User: What chemical problem does the bacterial YgiT-type zinc finger domain-containing protein pose for a nanobody?

Reply: The site combines a strand, whose backbone offers hydrogen bonds, with a helix and loops that mix greasy and charged side chains. A binder must cover the greasy parts without stranding polar groups. All structures and outcomes here are computed predictions, with nothing measured.

User: The target sequence is: MKITKSHNLCPLCGGTKKKGKTIFAVDLGFGVVVVREVPATVCSQCGADWIGDSVAKKLEKIVEEARKRHNLVEVMSLSK

The starting nanobody, our first working design, is: QVQLVESGGGLVQAGGSLRLSCAASGATAILRRMTWFRQAPGKEREFVAAVLLGSGSTTYLPSVKGRFTISRDNAKNTVYLQMSSLKPEDTAVYYCGGSHSTGIDPDDTPDYWGQGTQVTVSS

Modelled complex:
């Protein structure tokens, strides 16, 4: 019988993976965008994250709008 | 939507070197980890190397550590795999993968894939 713990354990460090929130940040050259409270699965030990496709599409849109504004720094939260 | 295009594959004699390139286009700002995989005929796809685009941290398959180097040029949205001391067992199609996650599982599929580039190492 094969017992797998890949779903529950982080392959990078062996810590427990749990649903939580992470921070997405990107340097666009003209400015920086930081998005807090991003839904993700997160390793409790090393902080590695897994962001789903639907959340990634939201981040993509946020970045594209930030390119239009050209602010030096934008910080926002997905949980509002 | 991110497009990934690999290049730089070819035929090389054992002991030789190649540099693979993976050019990313589209919504590249959401990419956080780039990974090279390879697949030899009749074998499962295997992880080769990865780089976190934020920190520059790298991870290597043990059998290639010291021979292969993953690097990035963020200005060009391009990731490279410098391969040296090549062996016939390195023969495979090499794929570039991109992820909007910093974590990776051994059997995980990247969020975006390239078409692959063939590397053949003759003895």
């Amino acid at each position: 019988m094969k017992i797998t713990k890949s779903h529950n354990l982080c392959p990078l460090c062996g810590g427990t993976k749990k649903k939580g929130k992470t921070i997405f940040a990107v340097d666009l050259g003209f400015g920086v965008v930081v998005v807090r409270e991003v839904p993700a699965t997160v390793c409790s030990q090393c902080g590695a994250d897994w962001i789903g496709d639907s959340v990634a599409k939201k981040l993509e849109k946020i970045v594209e709008e930030a390119r239009k504004r050209h602010n030096l720094v934008e910080v926002m939260s997905l949980s509002k | 939507q991110v497009q990934l295009v690999e290049s730089g594959g070819g035929l090389v004699q054992a002991g030789g070197s190649l540099r693979l390139s993976c050019a990313a286009s589209g919504a590249t700002a959401i990419l956080r980890r780039m990974t090279w995989f390879r697949q030899a005929p009749g074998k499962e796809r295997e992880f080769v190397a990865a780089v976190l685009l934020g920190s520059g941290s790298t991870t290597y398959l043990p059998s290639v550590k010291g021979r292969f180097t993953i690097s990035r040029d963020n200005a060009k949205n391009t990731v490279y795999l410098q391969m040296s001391s090549l062996k016939p067992e390195d023969t495979a199609v090499y794929y570039c993968g991109g992820s909007h996650s910093t974590g990776i599982d051994p059997d995980d599929t990247p969020d975006y894939w390239g078409q692959g580039t063939q590397v053949t190492v003759s003895s």

Numbering runs sequentially along each chain, with no antibody scheme. Do the binder edits H100→Y and I104→V cost us any binding?

Reply: No, predicted binding holds, and the working design stays. In CDR3, Y100 keeps histidine's contacts with target I51, A56 and D53, apart from a hydrogen bond to the I51 backbone. V104 settles against target L12, which isoleucine only grazes.

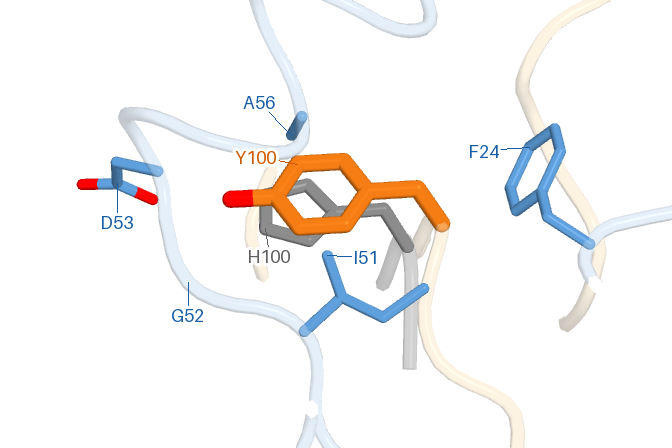
H100→Y near target I51, D53 and A56, with the old side chain gray, the new one orange and target residues blue. Only one of the repeated predictions is pictured each time, with dashes for its possible hydrogen bonds; the text counts only contacts that most of the models share.

User: My colleague thinks S101→P with G103→A binds more poorly. Is that so?

Reply: Yes, much more poorly in the prediction, and no reliable complex emerges. S101 and G103 normally hydrogen-bond to the target strand at I51 and D49. Proline removes a hydroxyl and a backbone NH, while alanine restricts bending, so either could spoil the pairing.

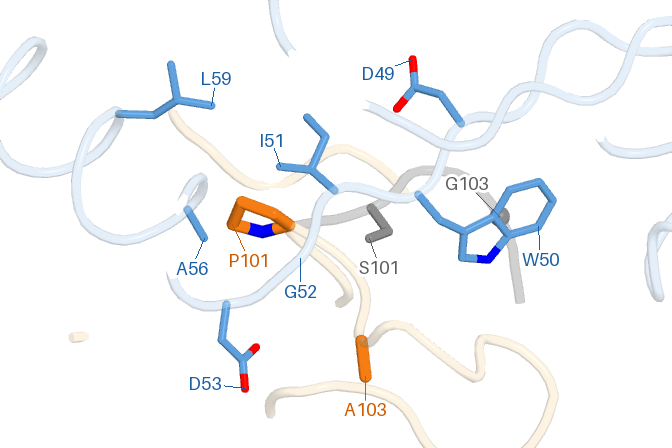
S101→P and G103→A near target D49, W50 and I51.

User: Say whether H100→R with I104→V raises binding.

Reply: It doesn't; predicted binding falls. R100 forms a salt bridge with target D53, and V104 touches target L12 and bonds to W50 through its backbone. These favorable-looking contacts don't explain the decline.

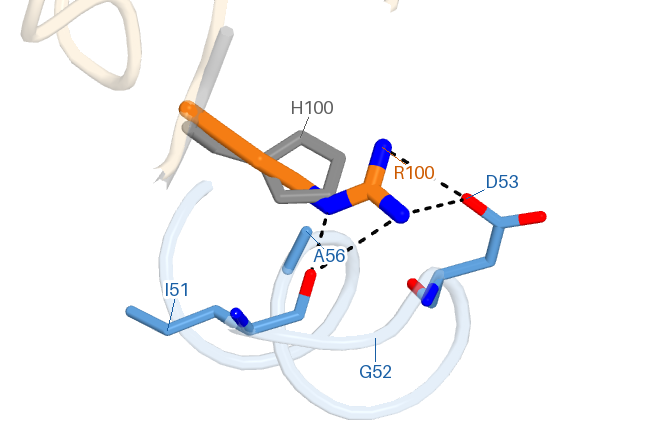
H100→R near target I51, G52, D53 and A56.

User: With A29→G, S101→E, T102→K and D105→N, would the complex be more or less stable?

Reply: Far less stable, the model predicts, with no dependable placement. Originally, A29 barely reaches the target, S101 and T102 grip its strand, and D105 pairs with its K17. New charges beside the strand may be disruptive, but this step cannot single out a cause.

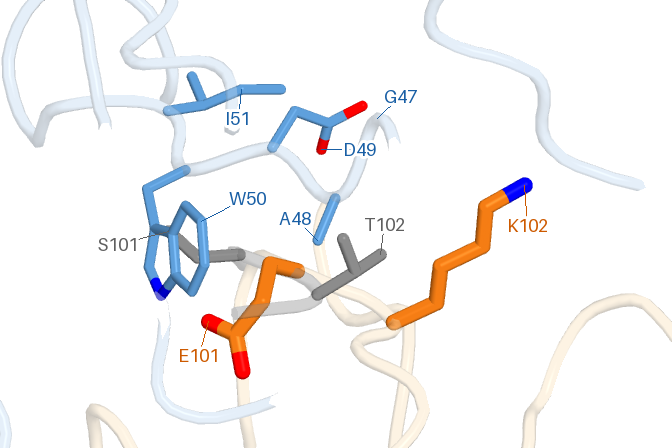
T102→K and S101→E near target D49, W50 and I51.

User: Would R32→Q with H100→R compromise the binder's hold?

Reply: Unlikely; the predicted hold is similar, and neither edit is kept. In CDR1, Q32 still lies against target F24 but trades the salt bridge with D49 for a hydrogen bond to the A25 backbone. R100 pairs with target D53 and E60, possibly compensating.

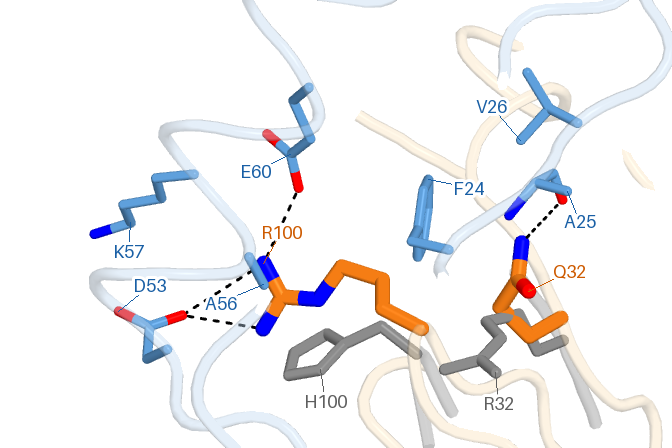
H100→R and R32→Q near target F24, A25, D53 and E60.

User: Does the variant with S101→L, I104→K, D105→S and D108→E bind more tightly?

Reply: No, far less tightly by prediction, and its position is unresolved. Leucine cannot replace serine's hydroxyl beside target I51, lysine brings charge toward greasy L12, and S105 cannot form a salt bridge with K17. D108 has no lasting contact to lose. Several causes are plausible.

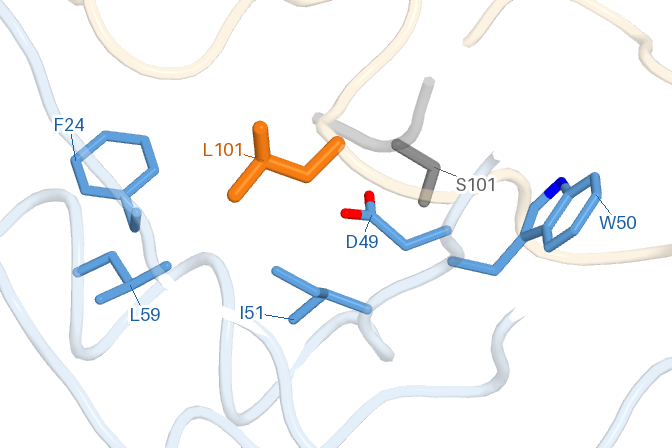
S101→L near target W50 and I51.

User: Do R32→E and I104→V cost us anything?

Reply: Yes, a great deal of predicted binding. E32 still touches target F24, but an acid replaces the partner of target D49, suggesting repulsion. V104 makes only glancing contacts, like isoleucine, and appears in a neutral step earlier, so E32 is the likelier cause.

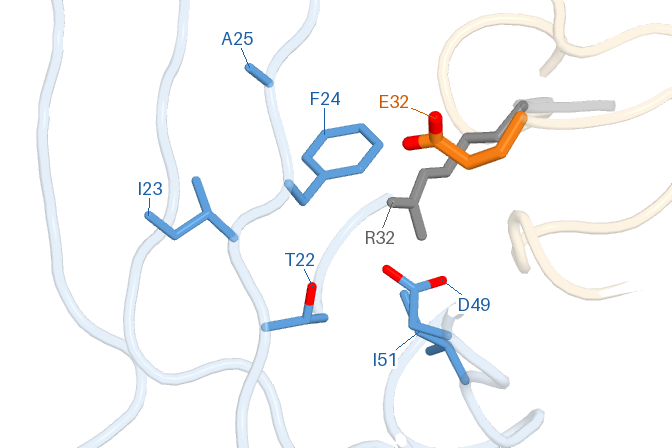
R32→E near target F24 and D49.

User: My colleague expects weaker binding from I30→V with R32→S. Do you agree?

Reply: Yes, predicted binding is much weaker, without a credible docked arrangement. I30 rests on the target helix at L59 and E60, while R32 reaches target F24 and D49. Shortening both may leave CDR1 too little to hold.

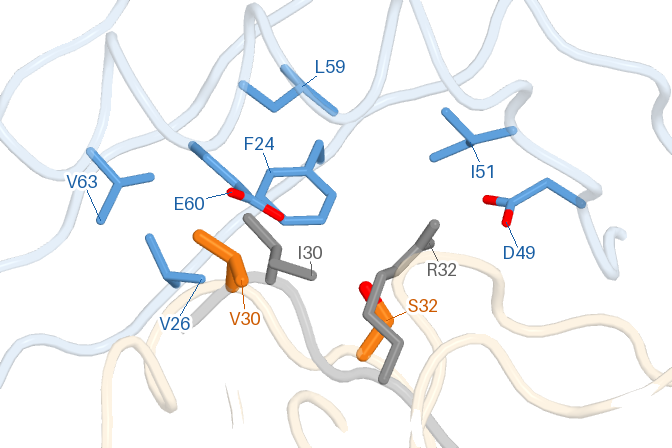
I30→V and R32→S near target F24, D49, L59 and E60.

User: Say whether A29→L, I30→L, H100→T and I104→V raise binding.

Reply: They don't; they lower it sharply in the model. L29 gains target V26, but L30 loses L59, and T100 retains only A56, giving up I51 and D53. V104 changes little. Thinner coverage of the target helix may be responsible.

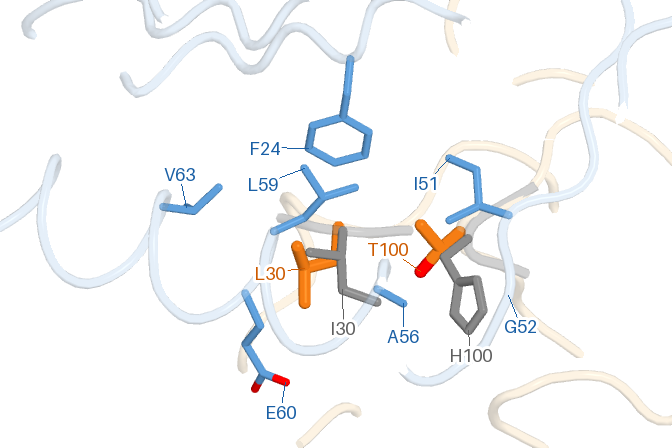
H100→T and I30→L near target I51, A56, L59 and E60.

User: Would S101→T, G103→T, I104→T and D105→Y make the complex more or less stable?

Reply: Much less stable, as computed, with no trustworthy pose. Branched threonines may crowd the stretch where S101 and G103 meet the target strand. T104 is also less greasy near target L12, and tyrosine lacks the charge that pairs D105 with K17.

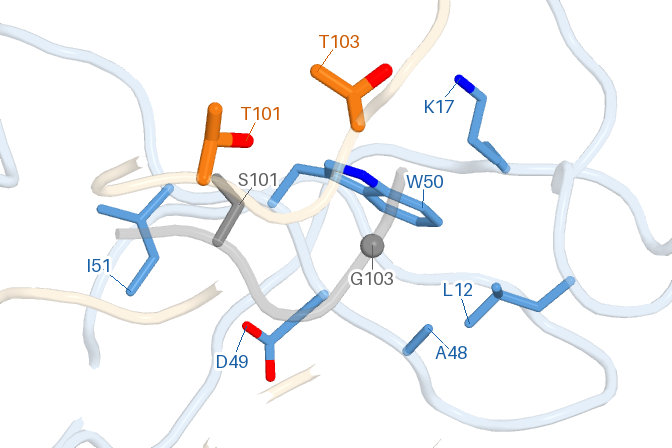
S101→T and G103→T near target D49, W50 and I51.

User: Would H100→R with D111→G compromise the hold?

Reply: Probably not; the modelled hold is about equal, so the working design is still the start. R100 leaves target I51 and forms salt bridges with D53 and E60, while G111 removes an acid near D53. The better charge pairing brings no evident net gain.

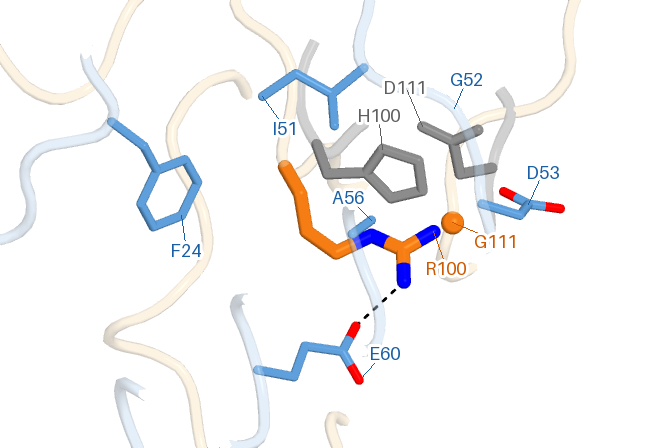
H100→R and D111→G near target I51, D53 and E60.

User: Does A29→S with H100→Y bind more tightly?

Reply: Yes, it is predicted to, and it becomes the working design. Serine's hydroxyl turns a marginal contact into a hydrogen bond with target R67. Y100 covers target I51 and A56 and bonds to D53, while binder R32 gains target V26. Tyrosine's earlier neutral result points toward S29, though neither edit is tested alone.

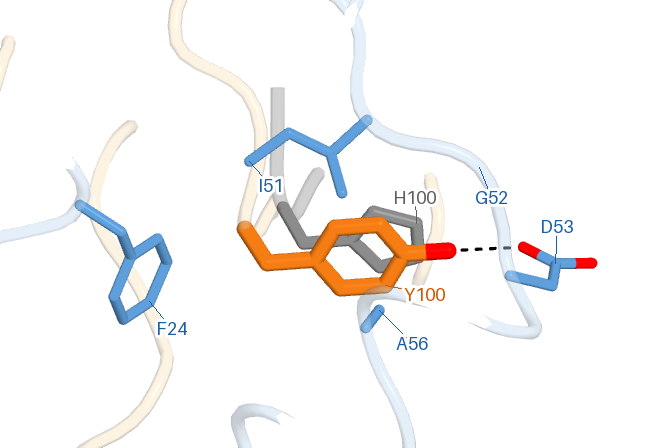
H100→Y near target I51, D53 and A56.

User: Do T102→Y and D107→Q cost us binding?

Reply: Yes, the predicted loss is large, and the binder finds no convincing position. T102 bonds to target D49 through both backbone and hydroxyl, a close fit that a bulky ring probably cannot reproduce. D107 has no regular partner here, making it the weaker suspect.

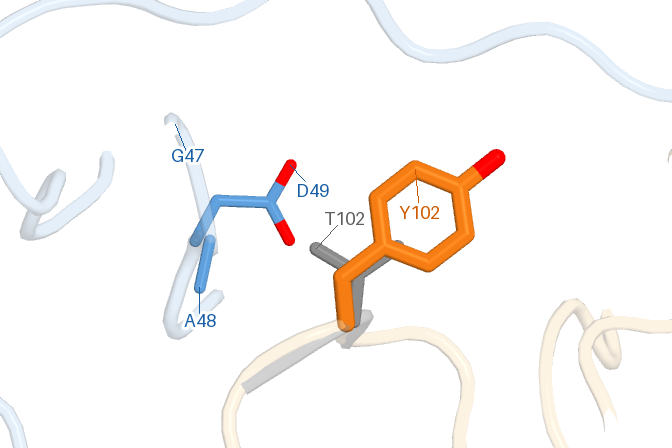
T102→Y near target G47, A48 and D49.

User: My colleague suspects P106→L with P110→N binds more poorly. What is your view?

Reply: No, it is predicted to bind more strongly, and both edits join the working design. The contacts don't explain why: position 106 loses its touch on target P11, position 110 has no steady partner before or after, and binder D105 loses target K17. Removing prolines may let CDR3 relax.

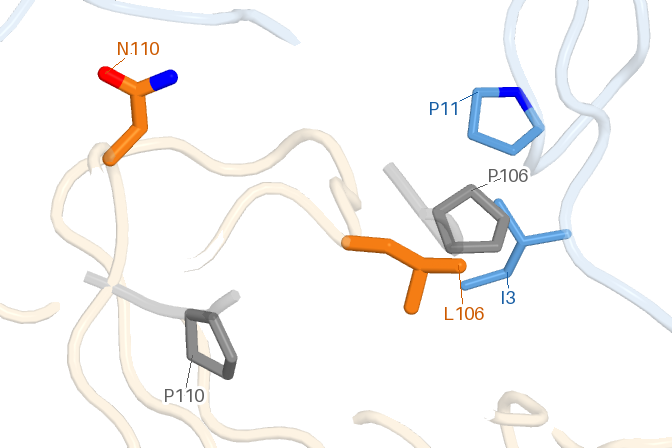
P106→L and P110→N, with target I3 and P11.

User: Say whether Y100→A with G103→T raises binding.

Reply: It doesn't; predicted binding drops steeply, and the pose becomes uncertain. Alanine removes the ring covering target I51 and A56, and threonine adds bulk where glycine pairs with the D49 backbone. Either could account for it.

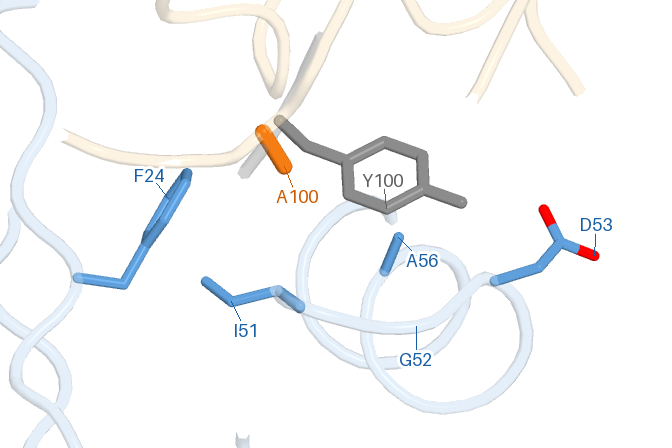
Y100→A near target I51, D53 and A56.

User: With I104→V, T109→D, N110→D and D111→G, is the complex more or less stable?

Reply: More stable in the prediction, so all are carried forward. V104 preserves the contacts with target L12 and W50, D110 newly brushes I51, and positions 109 and 111 remain without steady partners. Binder G103 gains a backbone hydrogen bond to target W50, and binder T59 reaches target M1. The loop may seat better, but no single edit can take the credit.

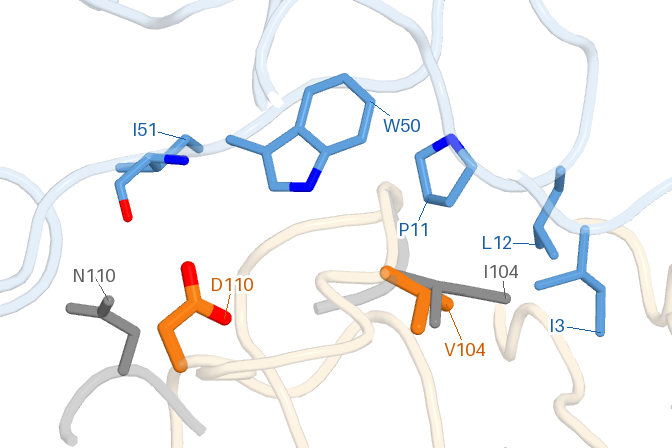
I104→V and N110→D near target L12, W50 and I51.

User: Would R32→Y with Y112→F compromise the hold?

Reply: Very likely; the computed hold is far weaker, with no reliable pose. R32 lies across target F24 and V26 and pairs with D49, whereas tyrosine is rigid and uncharged. Y112 only skims target E60, so position 32 seems the more probable cause.

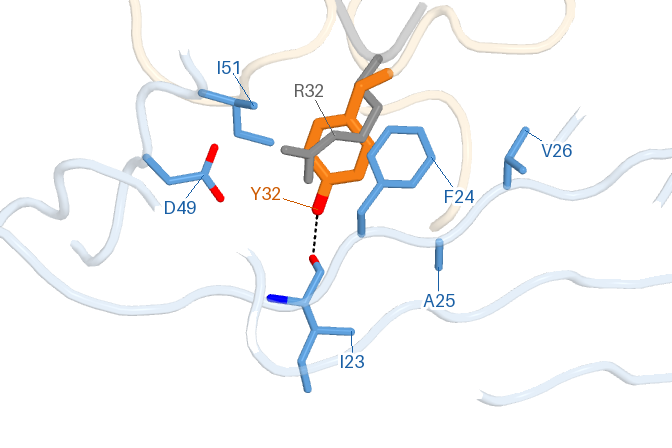
R32→Y near target F24, V26 and D49.

User: Does S29→V with G103→D bind more tightly?

Reply: No, much less tightly, the model suggests. V29 exchanges the hydrogen bond to target R67 for contact with L28. D103 keeps its backbone bond to target D49 and gains a salt bridge with K17, but loses its hydrogen bond to W50. The binder shifts, with its I30 leaving target L59 and its E44 leaving target K5, which may outweigh the new bridge.

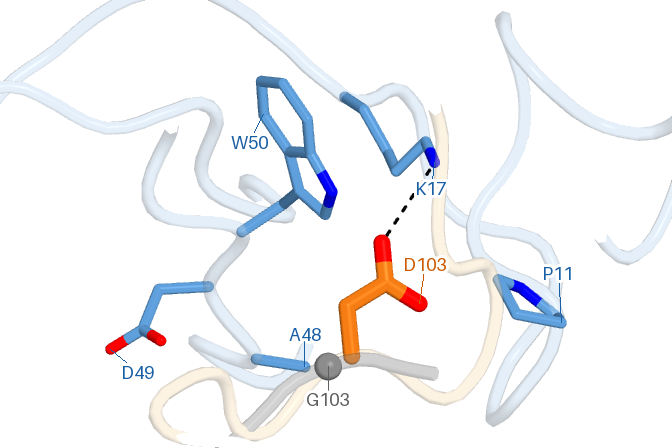
G103→D near target K17, D49 and W50.

User: Do S29→A, Y100→R, T102→S and L106→P cost us anything?

Reply: Yes, predicted binding falls heavily. A29 loses target R67, R100 keeps only A56, and P106 gives up the packing on I3 and P11 that leucine makes in the working design. S102 preserves threonine's hydrogen bonds to target D49, so the other losses look more important.

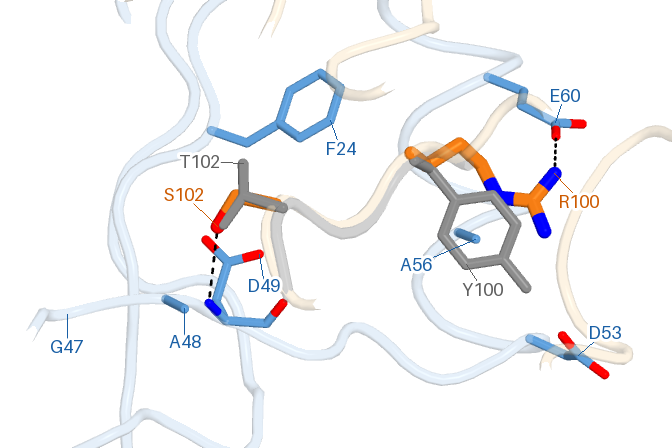
Y100→R and T102→S near target D49, D53 and A56.

User: Which design is best overall, and what does this target want?

Reply: The best carries A29→S, H100→Y, I104→V, P106→L, T109→D, P110→D and D111→G. It has a confidently modelled interface and is predicted to bind far better than the start.

Its sequence is: QVQLVESGGGLVQAGGSLRLSCAASGATSILRRMTWFRQAPGKEREFVAAVLLGSGSTTYLPSVKGRFTISRDNAKNTVYLQMSSLKPEDTAVYYCGGSYSTGVDLDDDDGYWGQGTQVTVSS

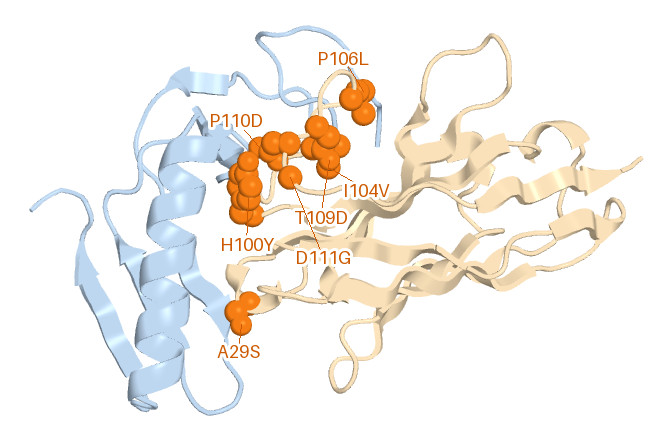
The whole final complex, with the target pale blue, the binder pale orange and side chains that differ from the start as orange spheres.

The predictions favor a compact S101, T102 and G103 stretch hydrogen-bonded along target D49 to I51. Beside it, they favor a ring with a polar group at binder position 100, covering target I51 and A56 and reaching D53; arginine there brings no gain.

In CDR1, they favor a small hydroxyl at 29 for target R67, isoleucine at 30 against the helix, and a long polar side chain at 32 over F24, with arginine also pairing with D49.

Greasy V104 and L106, helped by binder F47, T59 and P62, cover the target patch of M1, I3, P11 and L12, while binder E44 and D107 pair with target K5.

The predictions argue against bulk or proline at 101 to 103, an acid at 32, and small side chains at 100. Because these edits come in groups, the lessons about individual positions remain inferences.